The target is a bacterial glutaredoxin family protein: MTSILKPKVYMKSTCPFCFKFLLFLSEAGLLEQFEIISADGNDDAEMDKYREFLQEETGQAASFPTVEIAPGEYLADSDVLIDYFAAKHEIDKTSLQTLAYYLQGPFKAQISLFKENRALKEQLGS

The starting nanobody, numbered sequentially along its chain, is: QVQLVESGGGLVQPGRSLRLSCAASGYSFSLKYAAWYRQAPGKQRELVASIFGGDPPFYADSVKGRFTISRDNGKNTVYLQMNSLKPEDTAVYYCNVNGLNYWGQGTQVTVSS

This is the structural model for those sequences.
Amino acid sequence: MTSILKPKVYMKSTCPFCFKFLLFLSEAGLLEQFEIISADGNDDAEMDKYREFLQEETGQAASFPTVEIAPGEYLADSDVLIDYFAAKHEIDKTSLQTLAYYLQGPFKAQISLFKENRALKEQLGS
Amino acid sequence: QVQLVESGGGLVQPGRSLRLSCAASGYSFSLKYAAWYRQAPGKQRELVASIFGGDPPFYADSVKGRFTISRDNGKNTVYLQMNSLKPEDTAVYYCNVNGLNYWGQGTQVTVSS
């Protein structure tokens, strides 16, 4: 097994998908097994630095959250990450009530507002 | 850059078998994470099977014992062998590599009597 002792999680501080994964880790009791590297989403220079680093390491446009799950091996997408670590650690995702509450309420509301805002801006920018 | 092409889906009767393929370009499957997901109409996408490095493959409980994930590094291809198919397996099947925003177009599997 080629696992890392303390996998690094690359996060963007303003990203609700990053919080989704962070909340999963915390509620599943896995958080202390990770090194959290949270880039300030309001700092363009810091974000550019991490985007360039991840693009170089993965060969693809950066995505957040992203985890180095083994030396040089990266896994991204909050749903994929949750599925992967839940399977690896035998976590019953249906038992995670705080995560479920977030996903069905505040997360949905925030995503809906983002989509509405983007649509309104497109109407105005024609 | 990375392109994924799923194939091998179709319409089959219950109890039959299908083998799905995911061919990649611009990406090597050797010792890396790869997964099969499926999405049935009106449902959320769910993990079916995954493979990473030398670790034993993972399977969802609903497919364990019936489905087998494998890879051929020489062909840069990941497979899903699906045996003893049931109507509940009807879905669009997608492969994913490293969880990045690369999802193929999917391949439809329909199991119907």
């Amino acid at each position: 097994m080629t696992s890392i002792l303390k996998p690094k999680v690359y996060m963007k501080s303003t990203c609700p998908f990053c919080f989704k994964f962070l909340l999963f880790l915390s509620e599943a009791g896995l958080l202390e097994q990770f090194e959290i590297i949270s880039a300030d989403g309001n700092d363009d220079a810091e974000m550019d630095k991490y985007r360039e680093f991840l693009q170089e390491e993965t060969g693809q446009a950066a995505s957040f959250p992203t985890v180095e799950i083994a030396p040089g091996e990266y896994l991204a997408d909050s749903d994929v990450l949750i599925d992967y670590f839940a399977a690896k650690h035998e976590i019953d995702k249906t038992s995670l009530q705080t995560l479920a509450y977030y996903l069905q309420g505040p997360f949905k509301a925030q995503i809906s507002l983002f989509k509405e805002n983007r649509a309104l801006k497109e109407q105005l920018g024609s | 850059q990375v392109q994924l092409v799923e194939s091998g889906g179709g319409l089959v009767q219950p109890g039959r078998s299908l083998r799905l393929s995911c061919a990649a370009s611009g990406y090597s499957f050797s010792l890396k994470y790869a997964a099969w997901y499926r999405q049935a109409p009106g449902k959320q996408r769910e993990l079916v099977a995954s493979i990473f490095g030398g670790d034993p493959p993972f399977y969802a409980d609903s497919v364990k014992g019936r489905f087998t994930i494998s890879r051929d590094n020489g062909k840069n291809t990941v497979y899903l062998q699906m045996n003893s198919l049931k109507p509940e397996d009807t879905a669009v099947y997608y492969c994913n590599v490293n969880g990045l925003n690369y999802w193929g177009q999917g391949t439809q599997v329909t199991v119907s009597s």

Every structure and outcome here is a computed prediction, and none has been measured.

Would F52D/G99D outcompete the starting nanobody? The edits replace Phe52 in its CDR2 loop and Gly99 in CDR3, neither with known contacts, since the start cannot be placed reliably on the target. No, the variant is predicted to lose. It finds no clear position either, so contacts cannot explain the drop, and both edits are discarded.

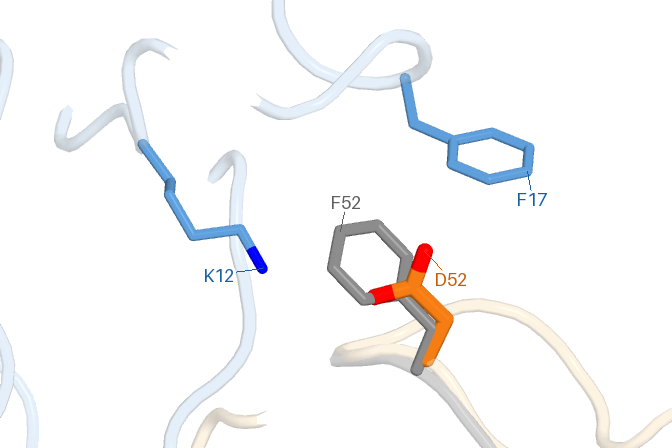
F52D near target Lys12 and Phe17, with the old binder laid onto the new pose, the old side chain gray, the new one orange and target residues blue. Only one of the repeated predictions is pictured each time, with dashes for its possible hydrogen bonds; the text follows the consensus of the predictions, so the two can differ.

What does K32H, which replaces the starting nanobody's Lys32 in CDR1, do to the bound state? The model stabilises it greatly. A defined complex appears, with His32 resting against the target's Glu73. Lysine might seem the natural partner for a glutamate, but a compact ring may fit this surface better than a long, flexible chain. This variant becomes the current lead.

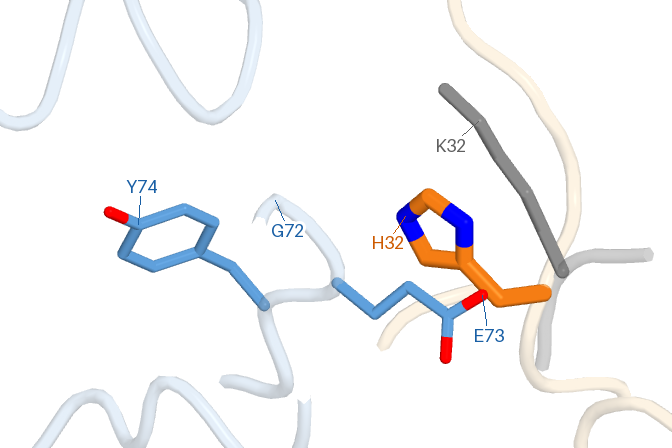
K32H beside target Gly72, Glu73 and Tyr74.

Does F29S/H32K/D55E favour binding or disfavour it? In CDR1, Phe29 lies across the target's Glu57, Thr58 and Gly59, and His32 meets its Glu73; in CDR2, Asp55 grazes target Tyr84. The prediction disfavours it. Glu55 gains a hydrogen bond to Tyr84, but Ser29 only brushes Thr58 and Lys32 has no lasting partner. Hydrogen bonds from the binder's Tyr27, Asn98 and Asn101 also vanish, suggesting a loosening that extends beyond the edits.

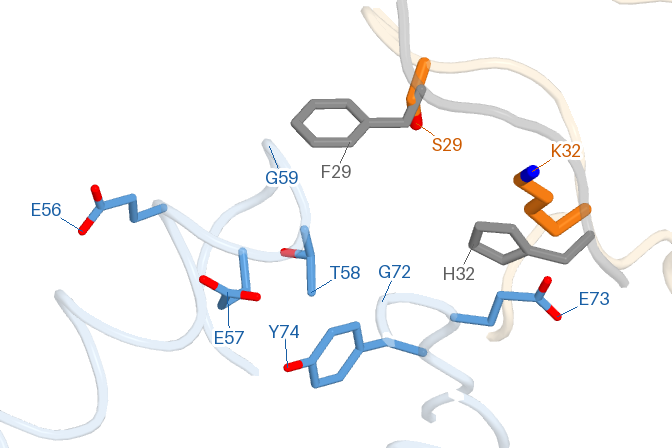
F29S and H32K with target Glu56 to Gly59 and Gly72 to Tyr74.

Could F29S/P56S/F58I beat the current lead? Phe29 covers target Glu57 to Gly59, while in CDR2 Pro56 has no regular contact and Phe58 sits against target Ala87. No, it is expected to lose badly, and the model can no longer place it. Removing aromatic rings while freeing a proline-stiffened loop may be too much at once, though no edit can be singled out.

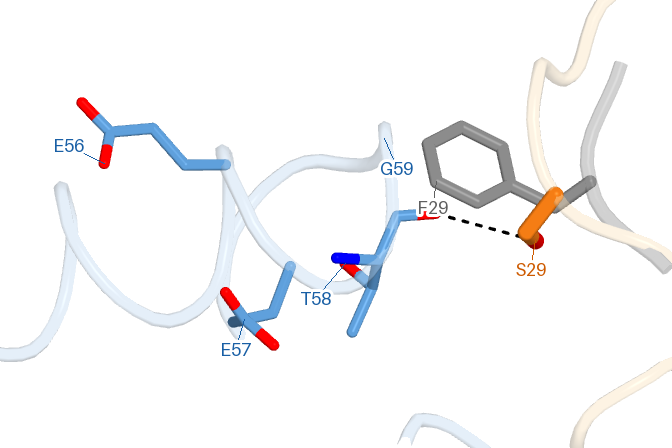
F29S beside target Glu56 to Gly59.

How does S28T/F52Y/L100S affect the bound state? Ser28 in CDR1 makes no steady contact, Phe52 nestles among the target's Ile69, Glu73 and Tyr84, and Leu100 in CDR3 leans on its Gln60. The complex is predicted to be stabilised, and all three edits enter the current lead.

Tyr52 keeps the ring's contacts and adds a hydrogen bond to Glu73, a plausible source of the gain, though it is not tested alone. Thr28 stays uninvolved and Ser100 only skims Gln60. Elsewhere, the binder's framework residue Tyr37 reaches target Val80, while its Tyr27 and Asn101 lose their hydrogen bonds.

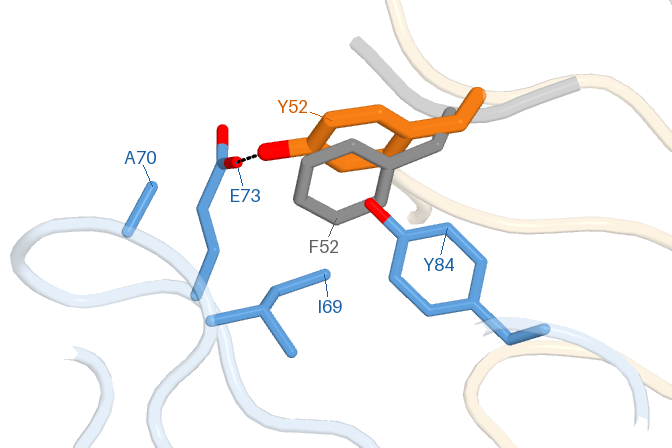
F52Y among target Ile69, Ala70, Glu73 and Tyr84.

Does the CDR3 pair N96E/N98F help or hinder binding? Asn96 grazes the target's Val80, and Asn98 forms a backbone-to-backbone hydrogen bond with its Ala76. It hinders predicted binding severely, leaving no dependable pose. A bulky ring at 98 could disturb the backbone pairing, and a glutamate at 96 could be unwelcome near target Asp77.

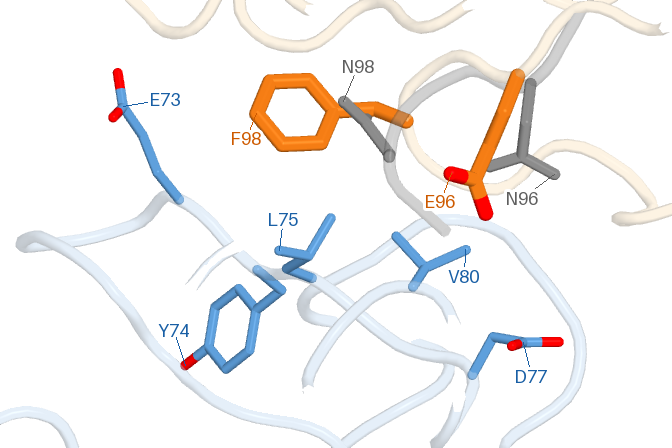
N96E and N98F, laid onto the earlier design's pose, near target Glu73 to Leu75, Asp77 and Val80.

Would F29S/S100L outcompete the current lead? Phe29 now rests on the target's Thr58 and Gly59, and Ser100 lightly touches its Gln60. Probably not; they look evenly matched in the model, so the lead stays. Ser29 hydrogen-bonds to the Thr58 backbone, Leu100 regains contact with Gln60, and the binder's Tyr102 hydrogen-bonds to Gln60 too. These gains may offset the missing ring, which is evidently dispensable in this setting.

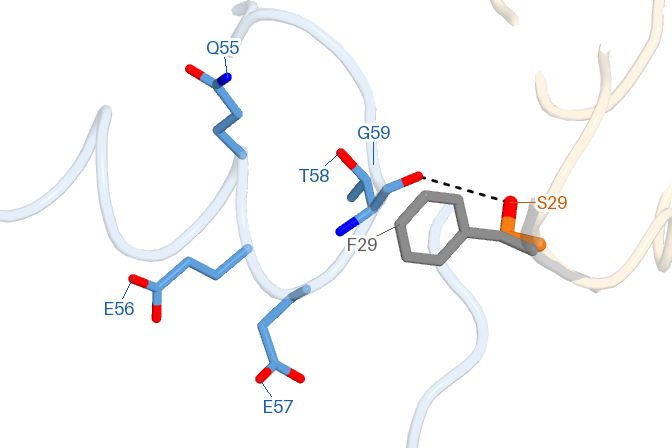
F29S beside target Gln55 to Gly59.

How would you characterise the impact of Y52F/N96Y? Tyr52 contacts the target's Ile69 and Tyr84 and hydrogen-bonds to its Glu73, while Asn96 brushes its Val80. The modelled stability is essentially unaltered, and neither edit is kept.

The pose shifts, however. Phe52 lets go of Glu73, which now hydrogen-bonds to the binder's Asn98, and Tyr96 settles against target Leu75 and Val80. The binder's Val2 and Gly99 pick up target Gln60, while its His32 loses Tyr74 and its Phe29 loses Gly59. Gains and losses appear to cancel.

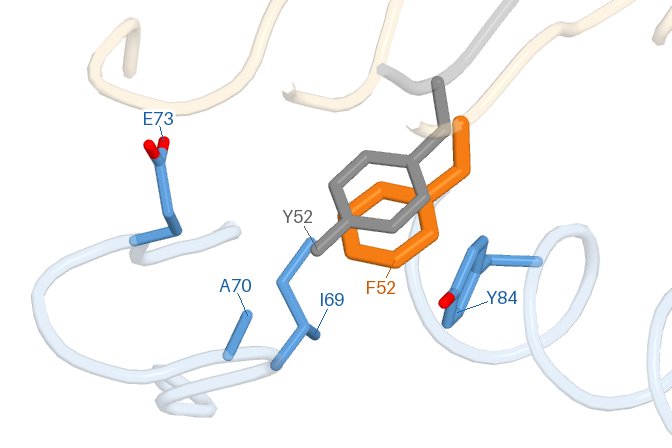
Y52F among target Ile69, Ala70, Glu73 and Tyr84.

Is binding favoured by F29H/Y33M/Y52I? Phe29 meets target Thr58 and Gly59, Tyr33 in CDR1 lies against target Leu75, Val80 and Tyr84, and Tyr52 against Ile69, Glu73 and Tyr84. It is strongly disfavoured in the prediction, with no trustworthy complex. The binder's two tyrosines cover a largely hydrophobic patch, and methionine and isoleucine may be poor substitutes for their broad, flat faces.

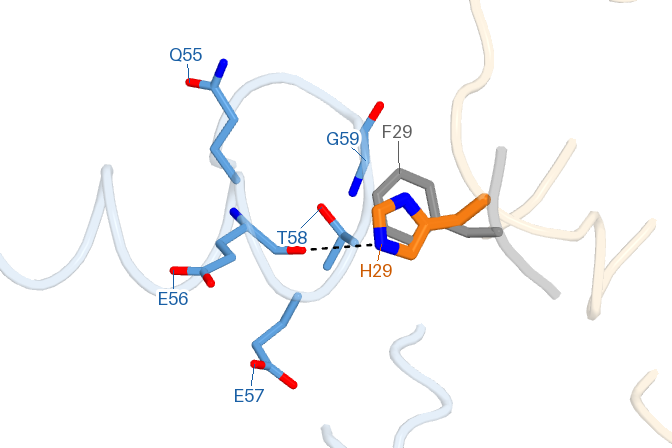
F29H beside target Gln55 to Gly59.

Could H32K/Y52F/S100L displace the current lead? His32 touches the target's Glu73 and Tyr74 and hydrogen-bonds to the Tyr74 backbone, Tyr52 bonds to Glu73, and Ser100 skims target Gln60. No, it is predicted to fall far behind, without a settled pose. Phe52 and Leu100 were both present in the first well-defined complex, which casts suspicion on Lys32.

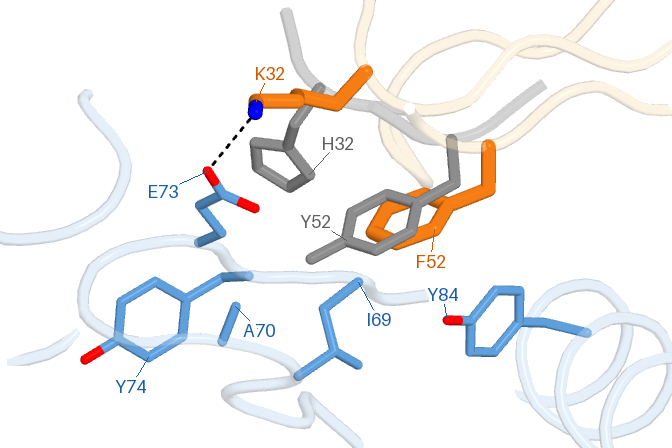
H32K and Y52F with target Ile69, Ala70, Glu73, Tyr74 and Tyr84.

What happens to the bound state with Y52V/F58M? These CDR2 edits replace the ring lying among target Ile69, Glu73 and Tyr84 and the ring on target Ala87. The computed complex is greatly destabilised and loses its definition. Valine is probably too short to span the site that Tyr52 fills, although Met58 may share the blame.

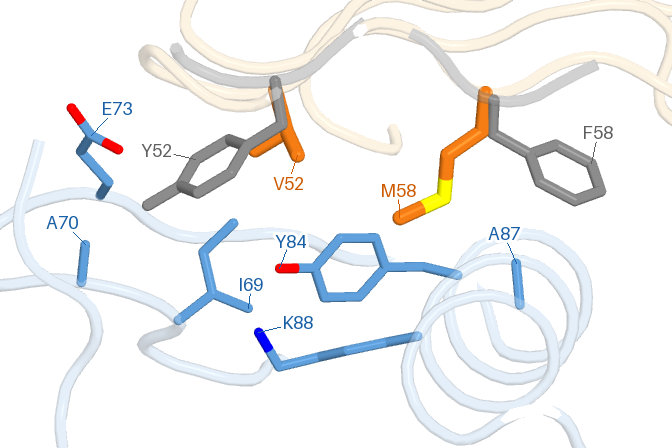
Y52V and F58M with target Ile69, Ala70, Glu73, Tyr84, Ala87 and Lys88.

Does N101P favour binding or disfavour it? Asn101, in CDR3, makes only glancing contact with the target's Ser63 and Asp77. Neither, the model suggests, and the lead is unchanged. Pro101 touches target Gln60 and Ala61 just as lightly. A position that accepts proline's constrained backbone so easily probably contributes little to the interface.

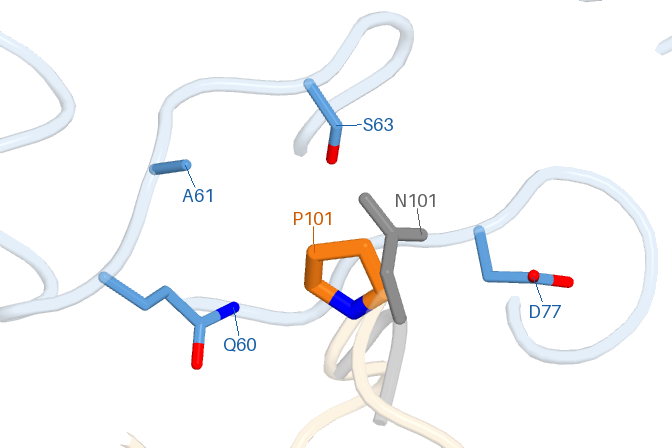
N101P near target Gln60, Ala61, Ser63 and Asp77.

Would F29G/H32K/Y52F win against the current lead? It alters Phe29 over target Thr58 and Gly59, His32 at target Glu73 and Tyr74, and Tyr52 with its bond to Glu73. No, a heavy loss is predicted, and the binder has no convincing placement. Glycine may make CDR1 floppier, but the other two edits have already fared as badly without it.

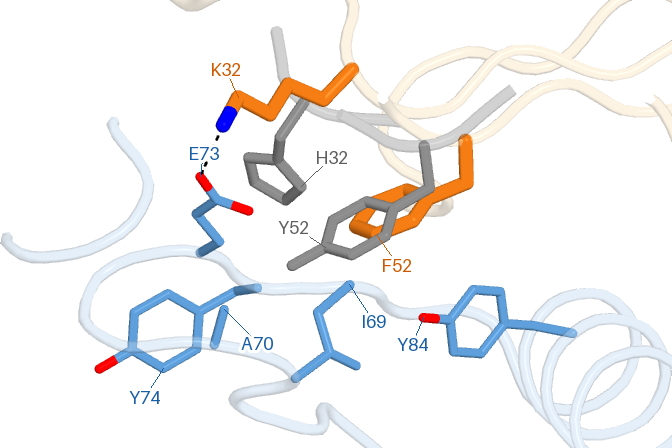
H32K and Y52F near target Ile69, Ala70, Glu73, Tyr74 and Tyr84.

How does the bound state respond to H32Y/N101S? His32 lies against the target's Glu73 and Tyr74, bonding to the latter's backbone, and Asn101 grazes target Ser63 and Asp77. Its predicted stability hardly changes, so the lead stands. Tyr32 reproduces the histidine's contacts, hydrogen bond included, while Ser101 drifts out of contact. Position 32 seems to want a ring that can hydrogen-bond, and either residue will serve.

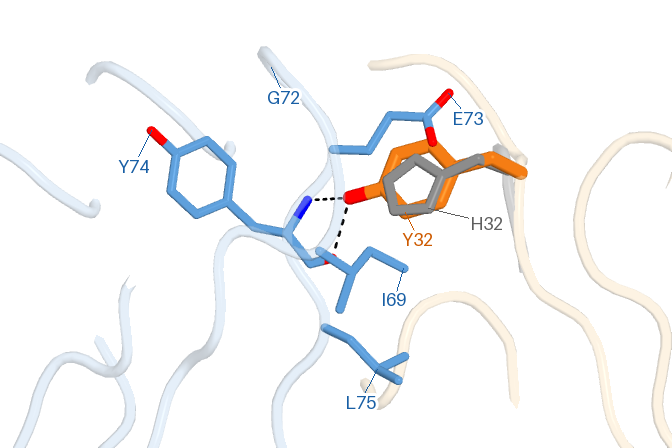
H32Y beside target Ile69 and Gly72 to Leu75.

Does H32K/Y52L/F58I work for binding or against it? His32 and Tyr52 both contact the target's Glu73 and their neighbouring patches, and Phe58 covers its Ala87. The prediction goes strongly against it, yielding no reliable arrangement. Leucine offers neither the flat face nor the hydroxyl of tyrosine, but with three rings removed together, the cost of each is unknown.

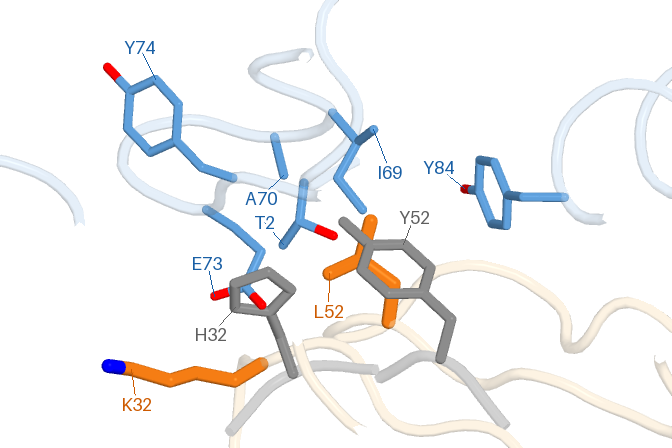
H32K and Y52L with target Ile69, Ala70, Glu73, Tyr74 and Tyr84.

Would D55E/F58V outcompete the current lead? In CDR2, Asp55 has no consistent partner and Phe58 rests on the target's Ala87. Yes, the model expects it to, and both edits are carried forward. Glu55 forms a salt bridge with target Lys88, plausibly because its extra methylene provides the reach. Val58 still meets Ala87, so that contact needs no large ring. The salt bridge is a tempting explanation, but the edits are not separated, and Glu55 also appeared in an earlier losing variant.

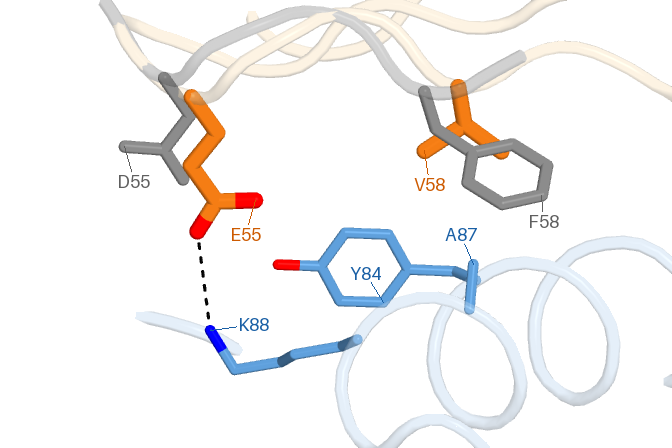
D55E and F58V with target Tyr84, Ala87 and Lys88.

What is the impact of Y33I/V58I/N96Q on the complex? Tyr33 spans the target's Leu75, Val80 and Tyr84, Val58 touches its Ala87, and Asn96 brushes its Val80. The modelled complex is sharply destabilised, and its pose becomes uncertain. The edits at 58 and 96 each add just one carbon, so losing the Tyr33 ring is the likeliest cause, though not an isolated one.

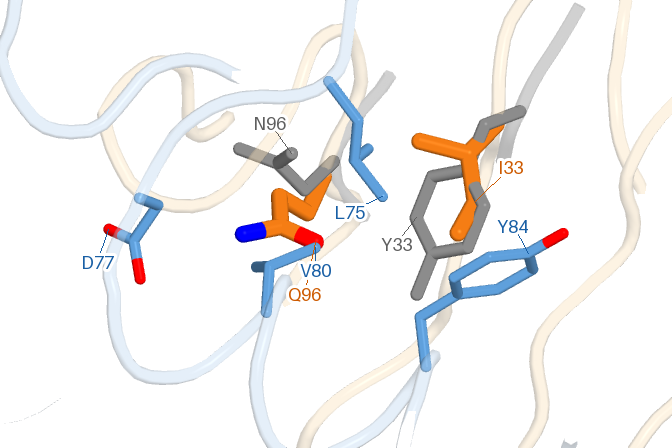
Y33I and N96Q, laid onto the earlier design's pose, near target Leu75, Asp77, Val80 and Tyr84.

Does N98L favour binding? Asn98 pairs its backbone with that of the target's Ala76. No, this single edit strongly disfavours predicted binding, and the model cannot settle on a pose. Leucine has the same backbone atoms, so that bond alone does not explain the result. Asparagine may help CDR3 adopt the shape the pairing needs, which would also fit the earlier loss with phenylalanine here.

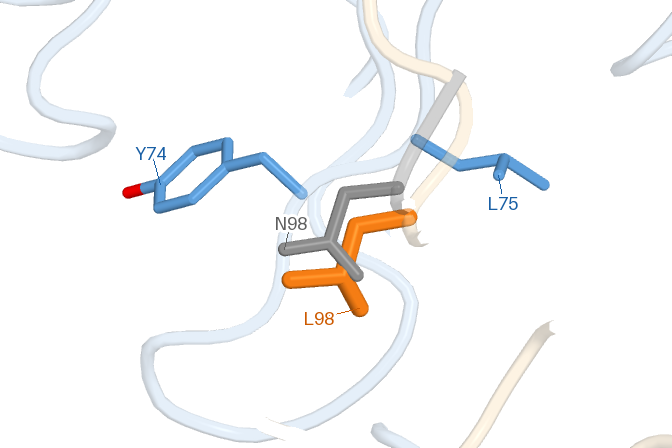
N98L beside target Tyr74 and Leu75.

Could H32K/Y52F overtake the current lead? His32 hydrogen-bonds to the backbone of target Tyr74, Tyr52 hydrogen-bonds to target Glu73, and both rings lie against Glu73. No, it is predicted to lose by a wide margin, with no credible placement. Having Glu55 and Val58 does not rescue the pair, which probably gives up too much of the hold on this target strand.

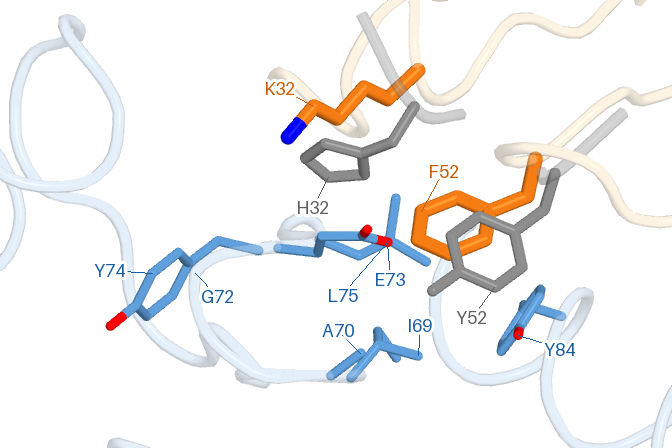
H32K and Y52F with target Ile69, Ala70, Gly72 to Leu75 and Tyr84.

The best design overall carries S28T/K32H/F52Y/D55E/F58V/L100S. It is predicted to bind far better than the start, although its interface is modelled with only moderate confidence.

Its sequence is: QVQLVESGGGLVQPGRSLRLSCAASGYTFSLHYAAWYRQAPGKQRELVASIYGGEPPVYADSVKGRFTISRDNGKNTVYLQMNSLKPEDTAVYYCNVNGSNYWGQGTQVTVSS

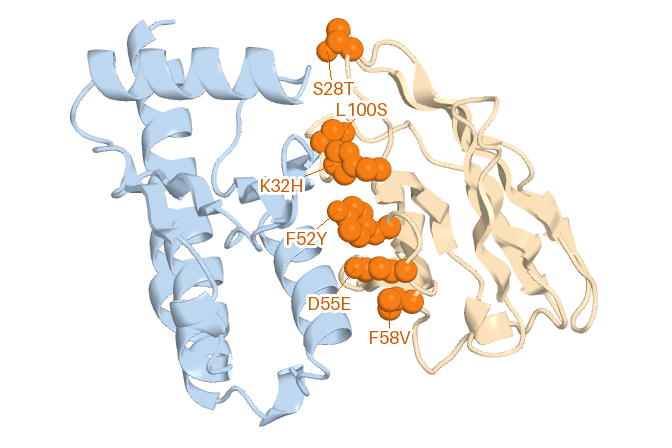
The final complex, with the target pale blue, the binder pale orange and side chains that differ from the start as orange spheres.

The predictions favour a binder that covers the target's strand from Glu73 to Ala76 and the helix from Val80 to Lys88. The clearest preferences are a hydrogen-bonding ring, histidine or tyrosine, at binder position 32, and asparagine at 98, where the backbone pairs with target Ala76. They also favour keeping Tyr33 over target Leu75, Val80 and Tyr84, and an aromatic residue at 52, with tyrosine adding a bond to Glu73.

Along the helix, the preferred design offers Glu55 to target Lys88 and Val58 to Ala87, while its framework Tyr37 and Leu47 meet target Asp83. Phe29 covers the target's Glu57 to Gly59, but positions 29, 100 and 101 show some tolerance.

The predictions argue against lysine at 32, despite the nearby glutamate, and against leucine or phenylalanine at 98. Non-aromatic replacements at 33 and 52 also look best avoided, though these were only ever tried alongside other edits.